Substitutions in a minibinder against a Bacillales DNA repair methyltransferase

The target, methylated-DNA--[protein]-cysteine S-methyltransferase from Bacillales, or possibly one domain of it: MEVFKAYYHSPLGTMEIRSTNRGLISIKFVDEIDSNNPNEHILSCIHQLKEYFKGIRTSFTLELSLDLSKFQKKVLDSLFDIPHGTVMNYSALAKAIGQPDAVRAVAKAVGNNPLAIVIPCHRVIGKNGELRGYAWGKWRKEELLKHEC

The starting binder, 94 residues long: HKEETKKAVEQAKEIRKRMKAFTERLKKAKSVDDDIFETILGLAKTHGKIDADLQKFKKEAEKTDPALAKELQKVIDTAKKTMLKMANEHMKLD

The two are predicted to dock like this:
């Protein structure tokens, strides 16, 4: 299966976007770039990310093609339910998926999010408002939360 | 087999013409409006479908007709280069 790849220079750094013909498979912040080879899914993703950073878009309508375990899918699906400009803590998320005792496993699944911003793992914070961590640096998580505020 | 391959090659020529024409429109545009965005998504999607067909036919030809496989690779590369040029112009604008 051919993998398409392109780069978007966002306000928070360079984003690498990867896709197959079925949909997006990866969005992450990177330090190095390569040549662009976009498809329609990547072009739509970059367009919607630009709208998000301009403040005109609060949710995404993108085709995704993720290979997730049943547990990870359950966790990441619940992240889509966290509205723009709001937050949820890790314990509340574990409760929301019906597994309140699985907080550590939930946190790991949140940290393994394959799609930066589009799957809003930055909206999951600690109980007292602590940012805890973010796969692409806590400073980016802070900036994303400020942007959505 | 051979009729489907010829049709895909002709479709590649047609989509390439459309992408080249749209690239010239993009060079004159000042910003991406809804019509431009809808058009480039449609062209990119159509090219992707044609490319998938050509890749399939090339793979089949590699065992039975290597000369055809080489010709198909040339068609694939040419259409992809045109698609990339169009996409790059759009990304500069968007």
């Amino acid at each position: 299966m051919e993998v398409f790849k392109a780069y978007y220079h966002s306000p928070l750094g360079t984003m690498e976007i990867r896709s197959t013909n079925r949909g997006l498979i990866s969005i992450k912040f990177v330090d190095e770039i390569d040549s662009n080879n976009p498809n329609e899914h990547i072009l739509s993703c970059i367009h919607q990310l630009k709208e998000y950073f301009k403040g005109i878009r609060t949710s995404f309508t993108l085709e995704l093609s993720l290979d997730l375990s049943k547990f990870q899918k359950k966790v990441l699906d619940s992240l889509f339910d966290i509205p723009h400009g709001t937050v949820m803590n890790y314990s509340a998320l574990a409760k929301a998926i019906g597994q309140p005792d699985a907080v550590r496993a939930v946190a790991k699944a949140v940290g393994n999010n394959p799609l930066a911003i589009v799957i809003p793992c930055h909206r999951v914070i600690g109980k007292n408002g602590e940012l805890r961590g973010y796969a692409w640096g806590k400073w980016r998580k802070e900036e994303l939360l400020k942007h959505e505020c | 087999h051979k009729e489907e391959t010829k049709k895909a090659v002709e479709q590649a020529k047609e989509i390439r013409k459309r992408m080249k024409a749209f690239t010239e429109r993009l060079k004159k545009a000042k910003s991406v409006d809804d019509d431009i965005f809808e058009t480039i998504l449609g062209l990119a999607k159509t090219h992707g479908k044609i490319d998938a067909d050509l890749q399939k036919f090339k793979k089949e030809a590699e065992k039975t007709d290597p000369a055809l496989a080489k010709e198909l690779q040339k068609v694939i590369d040419t259409a992809k280069k045109t698609m990339l040029k169009m996409a790059n112009e759009h990304m500069k604008l968007d």

The site centers on a target helix carrying E40, L43, S44, H47 and K50, with E2 and N36 to P38 in nearby loops. The binder meets it with its second and third helices and its tail. Structures and outcomes here are all computational judgments, and none is measured. Each step modifies the incumbent, the best design so far.

Step 1 introduces E38K and M83F, and association with the target is predicted to be favored over that of the starting design. Binder position 38, in helix 2, has no steady target contact before or after. In helix 3, F83 only grazes target P38 and L43, as methionine did. Binder K80 gains a hydrogen bond to target N37, while binder I40 and L84 lose their packing. These contacts do not clearly explain the gain. Both substitutions carry forward.

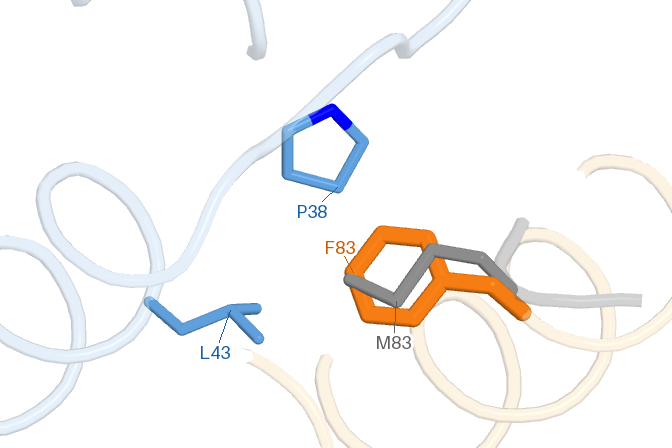
M83F beside target P38 and L43, with the old side chain gray, the new one orange and target residues blue. Here and below, any dashes link polar atoms that lie close in one sampled model; the text follows the consensus of the predictions, so the two can differ.

Step 2 makes L41Q and H90R, and the modelled interface is far worse than the incumbent's. In helix 2, Q41 keeps leucine's contact with target S44 and adds a hydrogen bond to the target E40 backbone. In helix 3, R90 trades a glancing contact with target L43 for a hydrogen bond to target H47, but sits near target K50. Charge repulsion and the loss of a hydrophobic side chain may outweigh the new bonds.

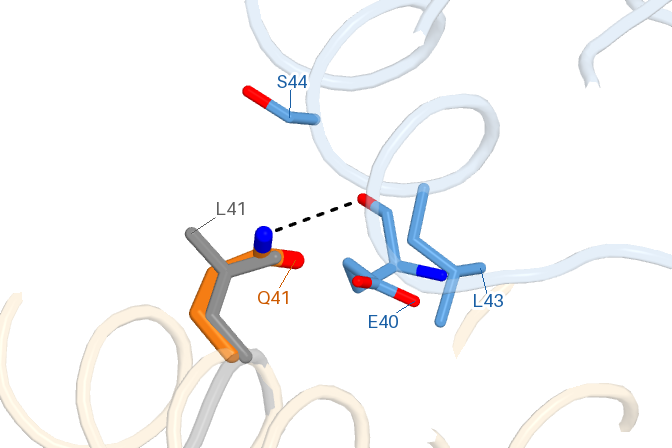
L41Q with target E40, L43 and S44.

In step 3, M91Y and L93W produce weaker predicted binding. Y91, in helix 3, still rests on target L43 and I46, but loses methionine's contact with target N36 and its backbone hydrogen bond to target K50. In the tail, W93 also leaves K50, lying against target A6, N36 and P38 and bonding to the backbone of target Y7. The added packing perhaps cannot replace the attachment to K50.

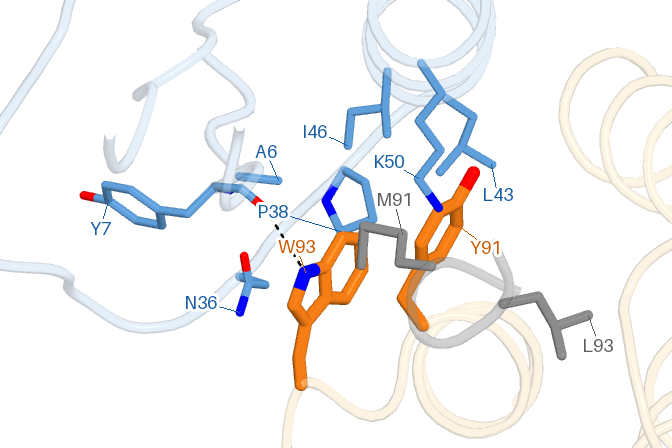
M91Y and L93W among target A6, Y7, N36, P38, L43, I46 and K50.

With K56E and E71K in step 4, the complex is expected to form about as readily as the incumbent's. Neither position, in binder helices 2 and 3 respectively, holds a target contact with either charge, which probably explains the indifference. The pair is not kept.

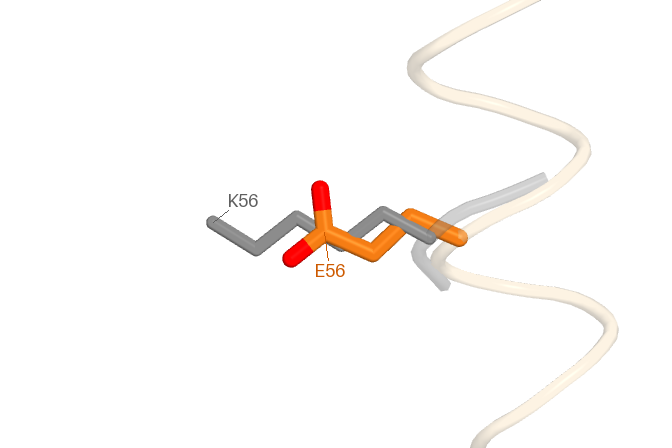
K56E, with no target residue close enough to draw.

For the binder carrying K80L and L93F in step 5, predicted association is strongly disfavored relative to the incumbent. K80, in helix 3, forms a salt bridge with target E2 and a hydrogen bond to target N37, and leucine can make neither. F93 preserves the tail's backbone bond to target K50, so the lost lysine is the likelier cause.

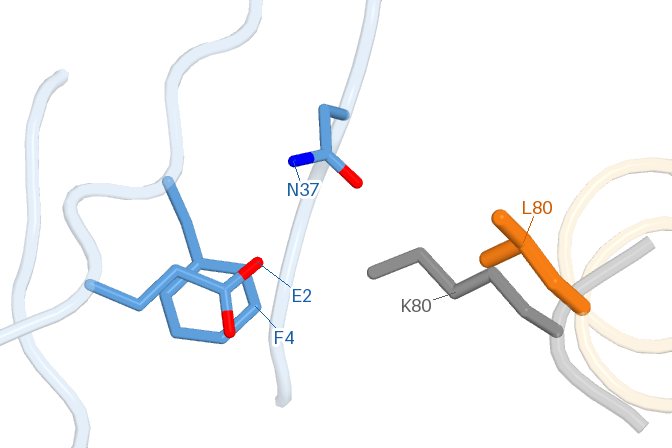
K80L with target E2, F4 and N37.

Step 6 pairs L41K with K80I, and the computed interface is far worse than the incumbent's. The variant cannot be placed on the target with confidence, so its contacts are unknown. It puts a charge where leucine lay against target S44 and removes the amine that reached target E2 and N37, and either change could be costly.

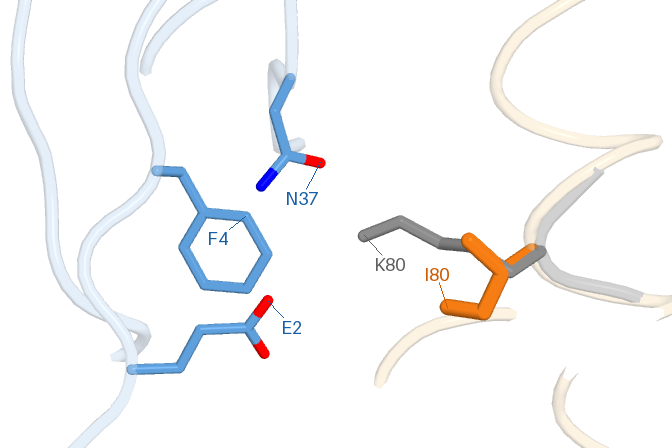
K80I laid onto the incumbent's pose, with target E2, F4 and N37.

In step 7, K80L and L93H yield much weaker predicted binding. L80 merely brushes target N37, while H93 retains the backbone bond to target K50. The resemblance to step 5, despite a different residue at binder position 93, again suggests that lysine's polar contacts matter, although K80L is never tested alone.

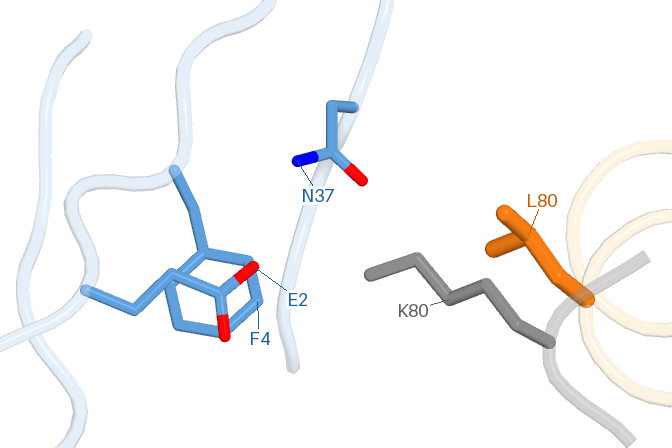
K80L near target E2, F4 and N37.

With A87I and N88Q in step 8, both in helix 3, the complex is expected to form less readily. I87 presses on target P38 and L43, which alanine scarcely reached, and Q88 gives up a faint contact with target N36. Meanwhile binder F37 and L41 come off target S44, and binder M91 comes off target L43. The larger, branched side chain may gain its own contacts by propping the surrounding surfaces apart.

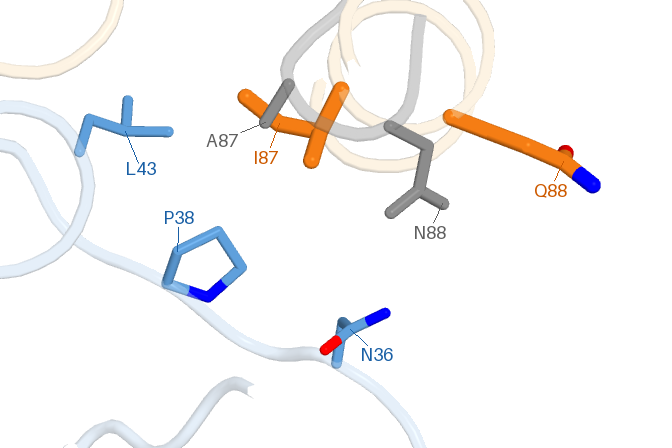
A87I and N88Q with target N36, P38 and L43.

Step 9 brings V32M and A44G, and modelled association is heavily disfavored relative to the incumbent. No reliable bound arrangement emerges. Beforehand, V32 in a binder loop skims target H47, and A44 in helix 2 sits against target E40. Glycine removes that methyl group and tends to destabilize helices, while methionine needs more room, but neither explanation can be checked here.

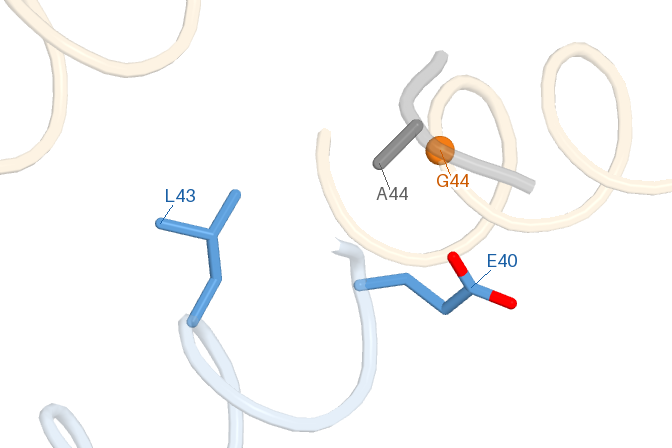
A44G with target E40 and L43.

Step 10 combines I40V and H90F, and the predicted interface is far better than the incumbent's. Binder position 40, in helix 2, remains in marginal contact with target L43. F90 now packs against target L43 and H47, where histidine only grazed L43. Binder L41 also gains contact with L43, and binder L84 with target P38. A nonpolar ring plausibly completes a hydrophobic cluster around the target leucine, though the smaller valine may contribute. This variant becomes the incumbent.

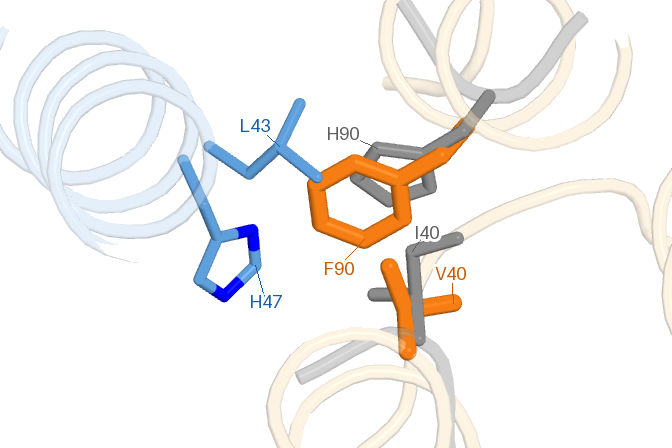
H90F and I40V with target L43 and H47.

In step 11, F90I and L93V give weaker computed binding than the new incumbent. I90 holds target L43 but no longer covers target H47, and V93 keeps the backbone bond to target K50. Binder V32 and L41 lose packing on target H47 and L43 respectively, and binder D34 approaches the like-charged target E51. Hydrophobicity alone seems insufficient at position 90, where a ring can span both L43 and H47.

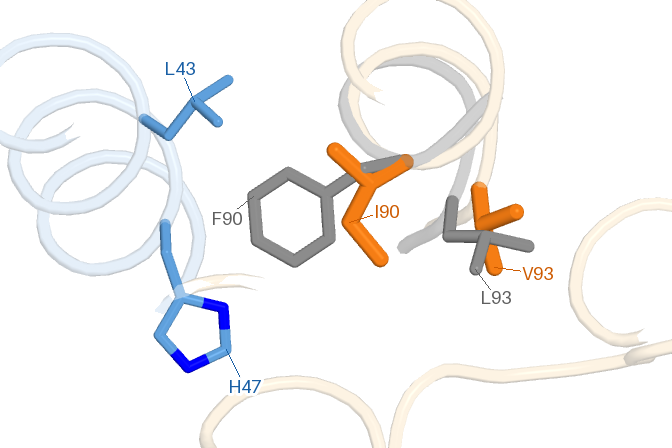
F90I and L93V with target L43 and H47.

If the binder takes L84Y and L93Y, as in step 12, its complex is predicted to form less readily. Y84 retains leucine's contact with target P38 and adds packing and a hydrogen bond at target N37, while binder K80 loses its own bond to N37. Y93 leaves the tail's backbone bond intact. Tyrosine at 84 may be displacing a more useful interaction.

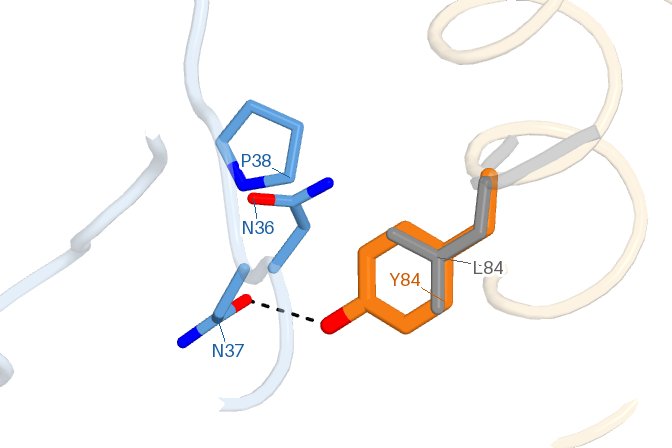
L84Y with target N36, N37 and P38.

For A44K and F83I in step 13, computed association is strongly disfavored relative to the incumbent. K44 lies against target N39 instead of E40. I83 has no steady contact, whereas the incumbent's phenylalanine now rests on target P38 and L43. Binder K80 and L84 also lose their holds on target N37 and P38. Excess bulk at 44 and insufficient reach at 83 are both plausible causes.

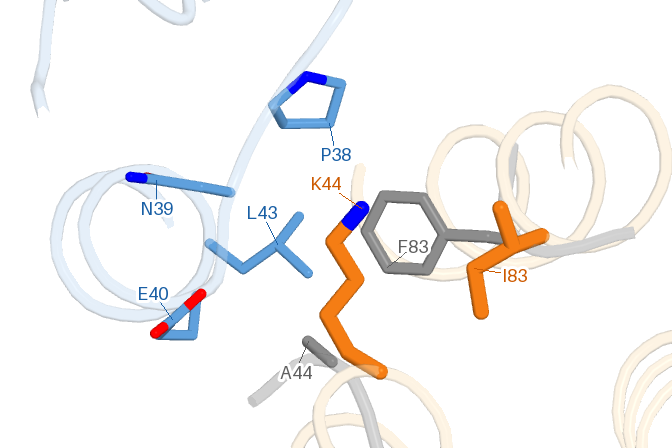
A44K and F83I with target P38, N39, E40 and L43.

Step 14 makes T5V and P66L, and the modelled interface is about equal to the incumbent's. These positions, in binder helices 1 and 3, have no steady target contact in either form, consistent with the neutral result. The incumbent stays.

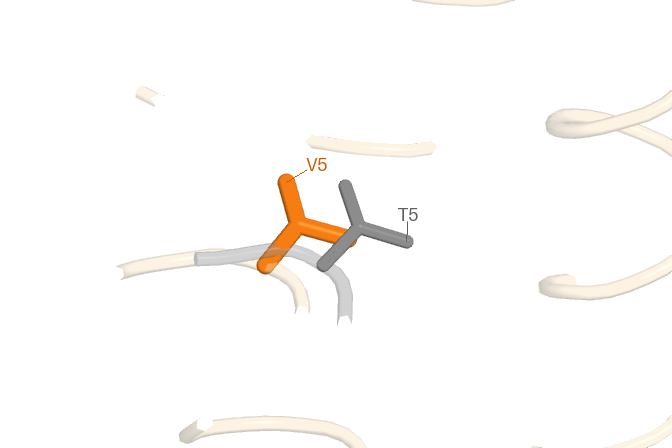
T5V, with no target residue near enough to be shown.

In step 15, F37N and L93Y produce weaker predicted binding. In helix 2, phenylalanine covers target S44 and H47, whereas asparagine touches and hydrogen-bonds to H47 but leaves S44. Y93 keeps the backbone bond to target K50. The polar bond appears to be a poor exchange for the ring's broad surface, though the tail substitution may share the cost.

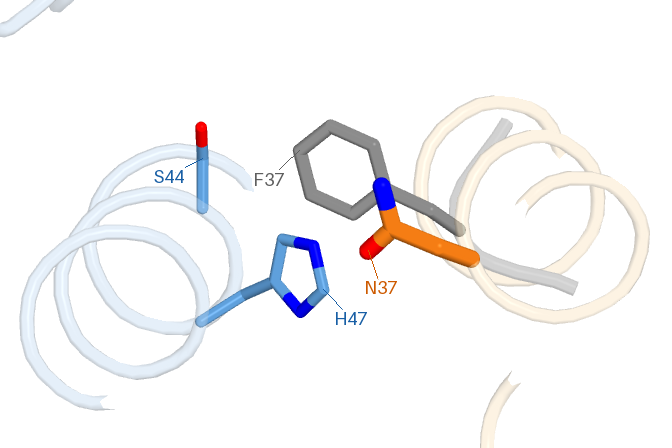
F37N with target S44 and H47.

The best design is that of step 10, carrying E38K, I40V, M83F and H90F. Its interface is confidently modelled, and it is predicted to bind far better than the start.

Its sequence: HKEETKKAVEQAKEIRKRMKAFTERLKKAKSVDDDIFKTVLGLAKTHGKIDADLQKFKKEAEKTDPALAKELQKVIDTAKKTFLKMANEFMKLD

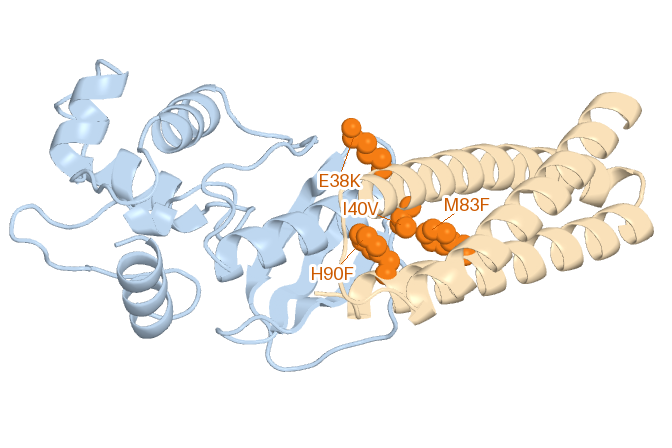
The whole final complex, with the target pale blue, the binder pale orange and side chains that differ from the start as orange spheres.

The predictions favor a hydrophobic face around target L43, extending to P38 on one side and S44 and H47 on the other. On the binder, that means phenylalanine at 37, 83 and 90, leucine at 41 and 84, methionine at 91, and alanine at 44 and 87, where space appears limited. At the edges they favor backbone hydrogen bonds from binder 91 and 93 to target K50, and lysine at binder 80 for target N37. That lysine's salt bridge to target E2 is absent from the final model.

Because substitutions come in pairs, these preferences are inferences. The predictions argue against trading hydrophobic packing for hydrogen bonds, placing positive charge beside target K50, making binder position 80 nonpolar, or enlarging the interface alanines. No pair that replaces binder L93 improves the design, and pairs lying wholly away from the target leave predicted binding about the same.